# Designing a minibinder for a Bacteroidota nucleotidyltransferase

How can a binder cover an oily surface while satisfying the polar groups beside it? This site on a putative nucleotidyltransferase from Bacteroidota sets aromatic helix residues next to strands and loops bearing hydroxyls and both kinds of charge. All structures and binding outcomes here are predictions drawn from modelled interfaces, not measurements.

Target sequence: MEIINIHTKTLERLCQKYSVKRMYVFGSVTTPLFTQESDLDFLIDFDDKLDFATYANNFFLLQEELSNLFHRKIDLITEKSLRNPYLIESINASKKMIYGSE

Starting binder, 92 residues: DEEEEELEEILERIRELIEEAPEAESEEELEELIEEIIEIIMARAGDDDEEKALRYYMQFMDFFEQFAKSKSEEDKAIFIAAIMRLVAKILQ

Backbone model:
């Protein structure tokens, strides 16, 4: 979690820039298993009113900026894409909110 | 080299499948197309994390659903680019 906390202000700016309402991290970054070689896993929720073109472009632009910021592979997934109960339970078990509110 | 040529063939096959996705007549037909793409990626990558593959599958489905609502020819190109970017991230 410390690697995330160092960049709190930058993450807030990116969320505002790309219309992200909420951002979580999940997976290994929330555990002692996190290493320099670990991916960073983000769960995000975009503003409800984005058209498709903006949604798709913002998704990949945000992913690129996070990769540049953290210098590692970024796995990004949206809350609205999560339809599988197994994935929902797995992600909810470790997720930590880093931007936004319930 | 031979690995780069194989990758290009895989990406071209995936591109073809992605271009077929908007023509799918049902969600089942679309799921079959997307599953074929995921199987190709998984075969290339070996013993990959099933959870990660499922996450990419869910994200593919969401991009398709939003694209289908748009009914825009301009959005078709954006959709194809989005799926190719997801594929590139998986193969990375």
């Amino acid at each position: 979690m410390e690697i995330i906390n160092i960049h709190t202000k930058t993450l807030e700016r990116l969320c505002q820039k790309y219309s992200v309402k909420r951002m979580y991290v999940f997976g290994s970054v929330t555990t002692p298993l996190f290493t320099q070689e670990s991916d960073l896993d983000f769960l995000i929720d975009f503003d409800d009113k984005l058209d498709f073109a903006t949604y798709a472009n913002n998704f990949f632009l945000l992913q690129e900026e996070l990769s540049n910021l953290f210098h590692r592979k970024i796995d990004l997934i949206t809350e609205k894409s999560l339809r599988n109960p197994y994935l929902i339970e797995s992600i909810n078990a470790s997720k930590k909110m880093i931007y936004g509110s319930e | 080299d031979e690995e780069e040529e194989e990758l290009e063939e895989i990406l071209e096959r995936i591109r073809e499948l992605i271009e077929e996705a908007p023509e799918a007549e049902s969600e089942e037909e679309l799921e079959e197309l997307i599953e074929e793409i995921i199987e190709i990626i998984m075969a290339r990558a070996g013993d990959d994390d099933e959870e990660k593959a499922l996450r990419y599958y869910m994200q593919f489905m969401d991009f398709f659903e939003q694209f289908a609502k748009s009914k825009s020819e301009e959005d078709k190109a954006i959709f194809i680019a989005a799926i190719m970017r997801l594929v590139a991230k998986i193969l990375q």

Each step makes substitutions in the best binder so far, called the parent.

## Helix 3 and its neighbours

Step 1. Binder Q59 hydrogen-bonds to target Y55, T78 and S81 and rests against target F59. Does Q59M undermine what the parent already does well?

Result: Yes, it undermines predicted binding. Methionine keeps only the contact with target F59, so the loss of the amide's hydrogen bonds is the likely cost.

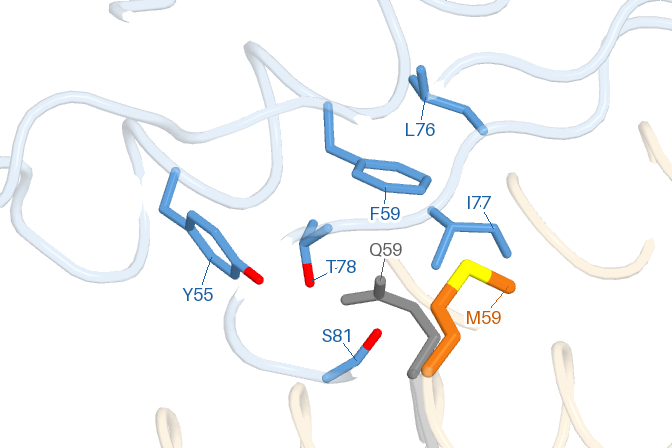
Q59M, with the old side chain gray, the new one orange, and target residues including Y55, F59, T78 and S81 blue. Here and below, any dashes link polar atoms that lie close in one sampled model; only those that persist from model to model count as bonds in the text.

Step 2. Binder F63 nestles among target F52, Y55, A56, F59 and F60. Is F63Y an upgrade?

Result: No, it is a predicted downgrade. Target F60 loses contact with this position and with binder A82 and L86, suggesting that the added hydroxyl disturbs the hydrophobic cluster.

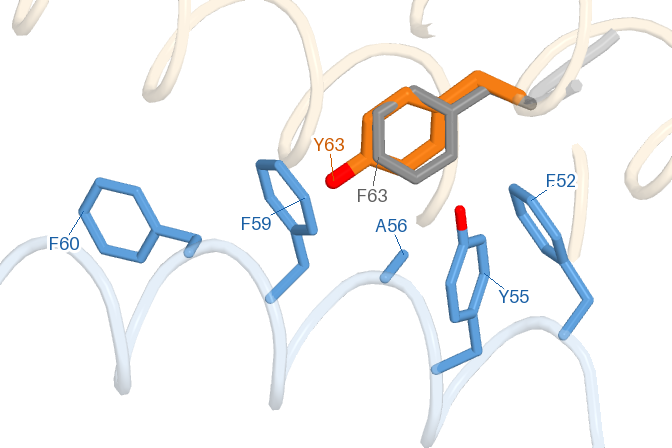
F63Y beside target F52, Y55, A56, F59 and F60.

Step 3. Binder E51 touches target Y86 and L87 and hydrogen-bonds to S90, while binder F79 and R85 meet target F52 and F60 respectively. How does E51Q+F79L+R85Q alter recognition?

Result: Modelled recognition worsens. Binder L79 and Q85 keep their partners, but Q51 only grazes the target. Binder M58 adds contacts with target L82 and N84. No single substitution can be blamed.

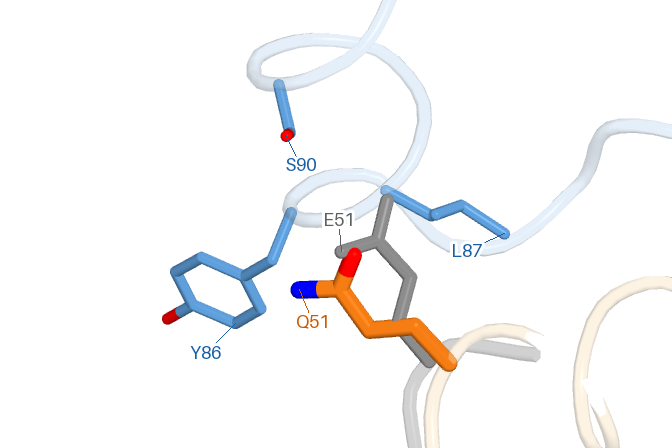
E51Q beside target Y86, L87 and S90.

Step 4. E51D shortens the acid that meets target Y86, L87 and S90. Do we lose affinity?

Result: No, predicted affinity is about the same, and the parent stays. Aspartate still touches target Y86 and L87, and binder M58 again gains contacts. The lost hydrogen bond to target S90 seems dispensable.

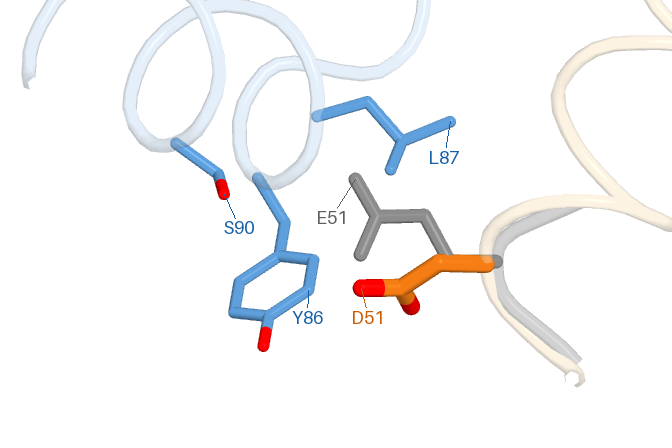
E51D beside target Y86, L87 and S90.

Step 5. Binder K52 pairs with target D39, binder R55 pairs with target D41 and D75, and binder F63 sits in the aromatic cluster. Does K52E+R55Y+F63N at least match the parent?

Result: No, it is predicted to fall far short. No reliable bound arrangement emerges. Removing two positive charges facing acids, along with a central ring, plausibly costs too much at once.

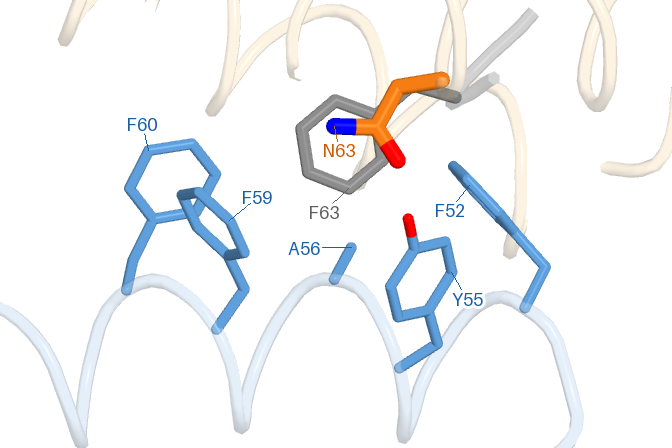
F63N, with the variant laid onto the parent's pose, beside target F52, Y55, A56, F59 and F60.

## Along the target's strands and aromatic patch

Step 6. Binder K89, on helix 4, touches target Q63. Does K89Y undermine the parent's binding?

Result: No, the prediction improves, and K89Y is carried forward. Tyrosine keeps target Q63, lies against K73 and hydrogen-bonds to the I74 backbone. The backbone of binder I90 also bonds to target K73. The ring probably helps secure this edge.

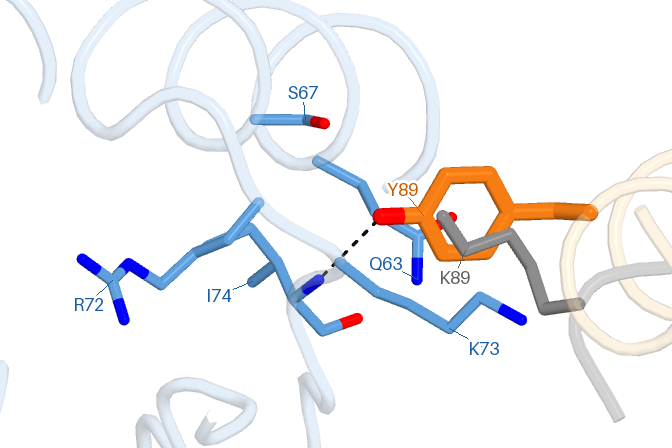
K89Y beside target Q63, K73 and I74.

Step 7. Besides its salt bridges, binder R55 touches target F26, I77 and L87. Binder F63 and Q66 lie on the aromatic patch. Is R55L+F63M+Q66E an upgrade?

Result: No, computed binding is weaker. Leucine loses both salt bridges and target F26, and methionine loses target A56. A new bridge from binder E66 to target K80 apparently cannot compensate, though the individual effects are unresolved.

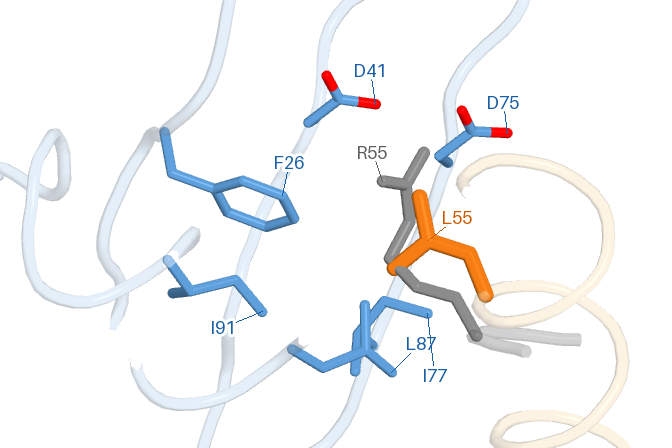
R55L beside target F26, D41, D75, I77 and L87.

Step 8. Binder F67 leans on target F52. How does F67V alter recognition?

Result: Predicted recognition is essentially unchanged, so the parent stays. Valine makes no lasting contact, but binder S70 now meets target F52, perhaps offsetting the loss.

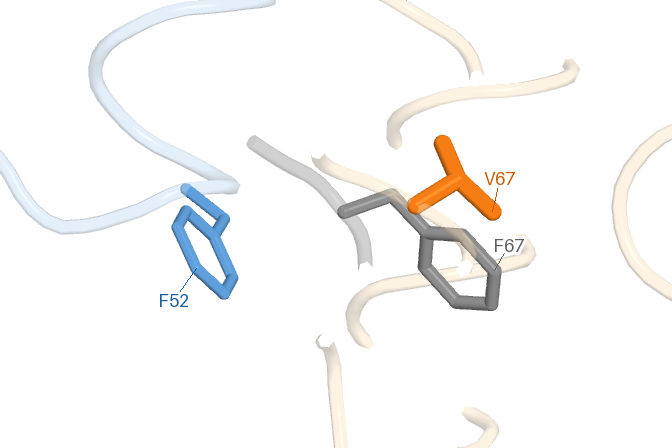
F67V beside target F52.

Step 9. F67M replaces that same ring against target F52 with a flexible chain. Do we lose affinity?

Result: No, expected affinity holds, and the parent is retained. Methionine also lacks a steady contact, which suggests that this position contributes little.

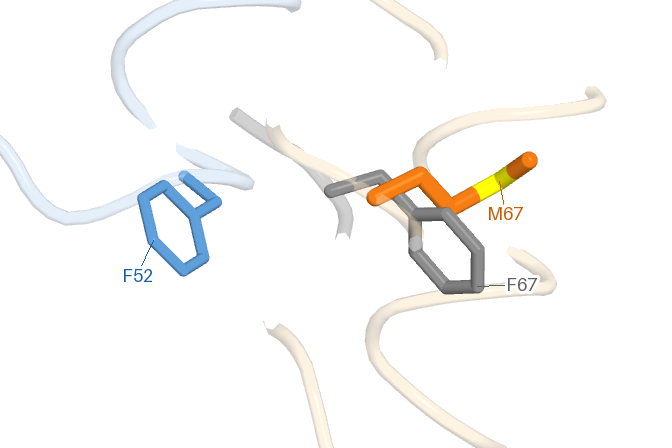
F67M beside target F52.

## The target's loops and the tip of helix 4

Step 10. Binder M58, on helix 3, touches target S81. Is M58A at least as good as the parent?

Result: Yes, it is predicted to surpass it and becomes the parent. Alanine still touches target S81, while binder E51 and L54 lose contacts around target N84 and L87. The contacts do not explain the gain.

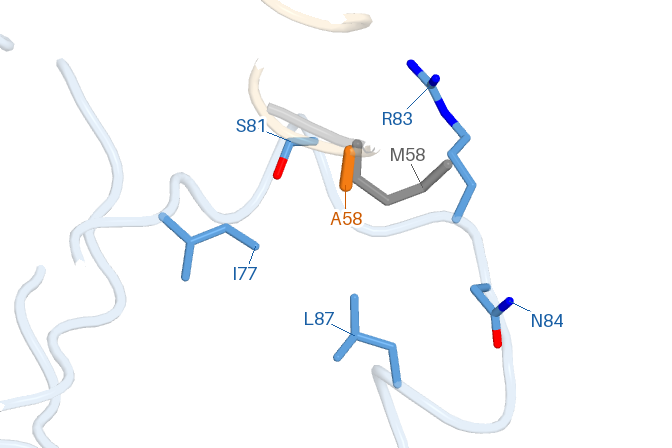
M58A beside target S81, N84 and L87.

Step 11. Binder I90 hydrogen-bonds to target K73 through its backbone. Does I90E undermine the parent?

Result: Yes, modelled binding weakens. Glutamate keeps that bond and adds a salt bridge to target K73, so the contacts give no clear reason. An exposed ion pair may not repay the cost of shedding water.

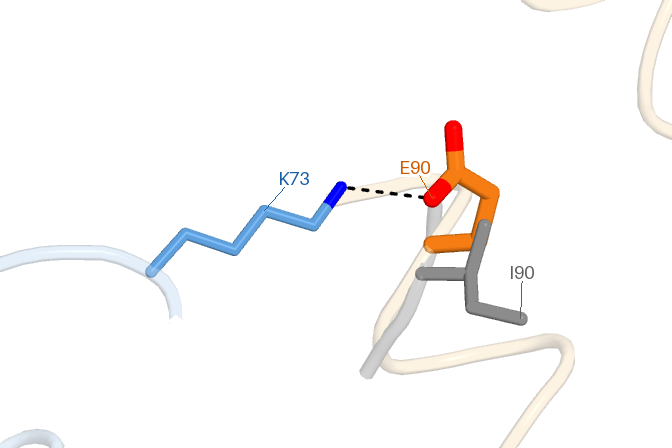
I90E beside target K73.

Step 12. Binder Y89 engages target Q63, K73 and I74. Is Y89P an upgrade?

Result: No, it is a computed downgrade. Proline holds none of these contacts, and binder I90 loses its backbone bond. Lacking an amide hydrogen, proline may also fray the helix.

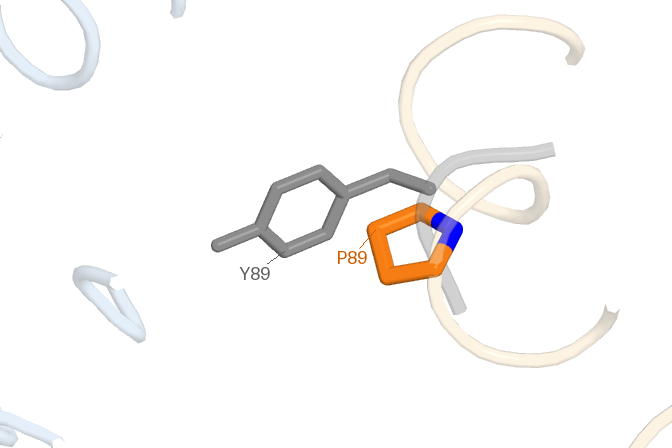
Y89P, with the old binder laid onto the new pose and no target residue near enough to draw.

## Around target F52 and the interface rim

Step 13. Binder Q66 lies against target F52 and Y55. How does Q66N alter recognition?

Result: Computed recognition is about the same, and the parent stays. The shorter amide reaches both rings, so the extra length seems unnecessary.

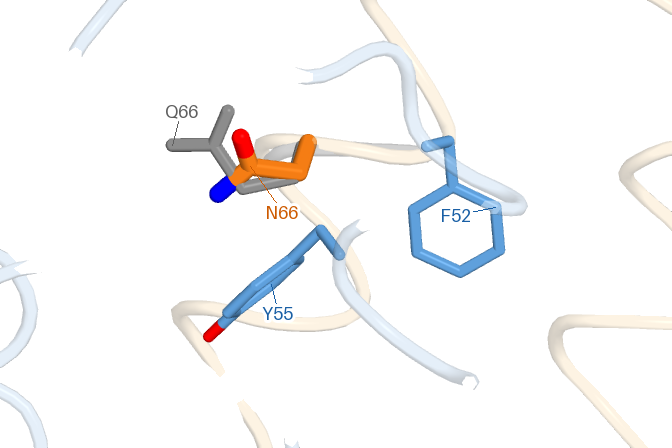
Q66N beside target F52 and Y55.

Step 14. Binder Q59 hydrogen-bonds to target Y55 and T78, binder F63 fills the aromatic cluster, and binder S70 grazes target F52. If we make Q59K+F63L+S70T, do we lose affinity?

Result: No, predicted affinity is roughly kept, leaving the parent in place. Lysine trades the hydrogen bonds for a salt bridge with target D75, leucine only skims the cluster, and threonine settles against target F52. Gains and losses may cancel.

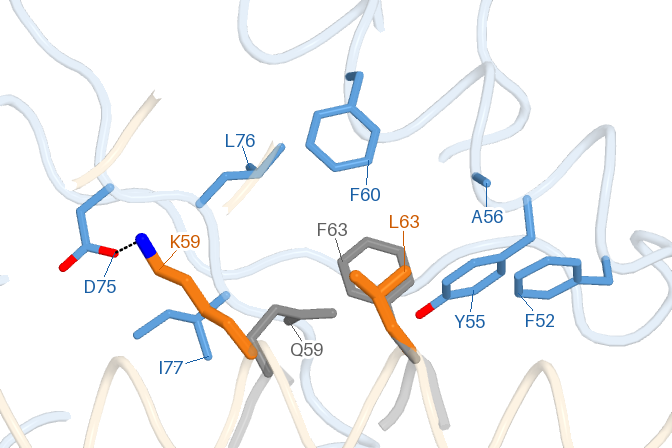
Q59K+F63L beside target F52, Y55, F60, D75 and I77.

Step 15. Q66H replaces the amide lying on target F52 and Y55 with a ring. Does it clear the bar set by the parent?

Result: Yes, it is predicted to bind better and is carried forward. Histidine has the same partners, but its flat ring may fit these aromatics better than either amide.

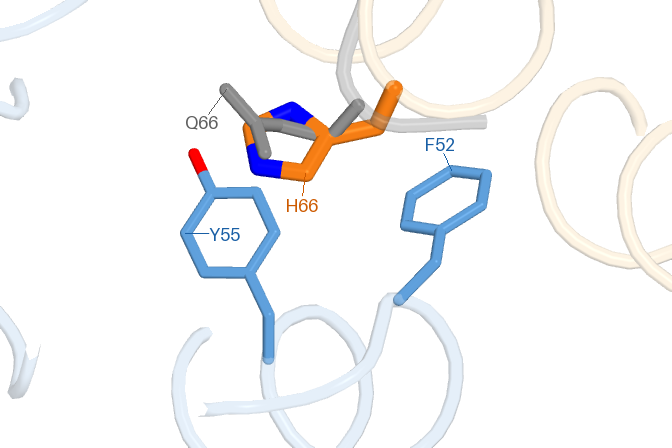
Q66H beside target F52 and Y55.

Step 16. Binder A45, on helix 2, has no stable target contact. Binder I78 touches target F52 and A53, and the binder I90 backbone bonds to target K73. Does A45K+I78V+I90E undermine the parent?

Result: No, it builds on the parent's predicted binding, and all three are kept. Valine retains both partners. Glutamate bridges to target K73 but nears the like-charged target D75, while the new lysine approaches target K73. Binder K52 gains a bridge to target D75, which may help. Since I90E alone hurt an earlier parent, context probably matters, and no one substitution earns the credit.

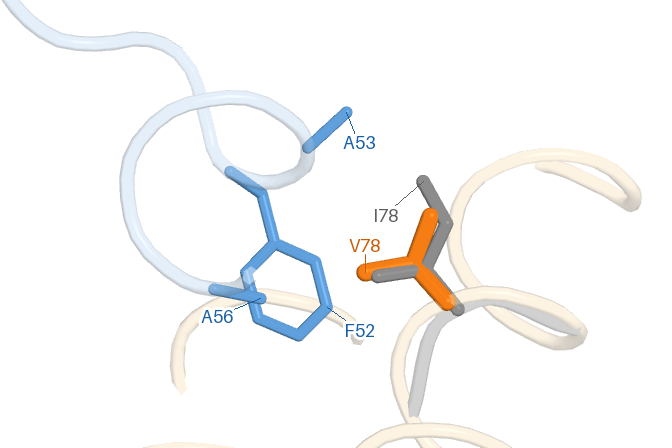
I78V beside target F52, A53 and A56.

## The whole interface

The best design carries A45K+M58A+Q66H+I78V+K89Y+I90E. It is predicted to bind far better than the start, with a confidently modelled interface.

Final sequence: DEEEEELEEILERIRELIEEAPEAESEEELEELIEEIIEIIMARKGDDDEEKALRYYAQFMDFFEHFAKSKSEEDKAVFIAAIMRLVAYELQ

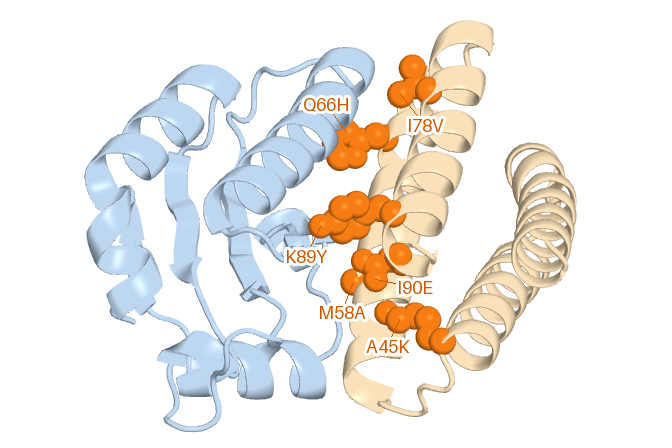
The final complex, with the target pale blue, the binder pale orange, and side chains that differ from the start as orange spheres.

The predictions favor a hydrophobic centre with polar anchors. Binder position 63 suits phenylalanine against target F52, Y55, F59 and F60, and position 59 suits a side chain able to make polar contacts, such as glutamine. Positive residues at binder 52 and 55 complement target D39, D41 and D75, although they were changed only in combinations.

Around that centre, the predictions favor tyrosine at binder 89, histidine at 66 and a small alanine at 58. Binder 67 tolerates other hydrophobic residues, and 51 accepts a shorter acid. They disfavor methionine at binder 59, tyrosine at 63, proline at 89, and combinations that strip the charge from 55. An added salt bridge, as at binder 90, does not by itself ensure better predicted binding.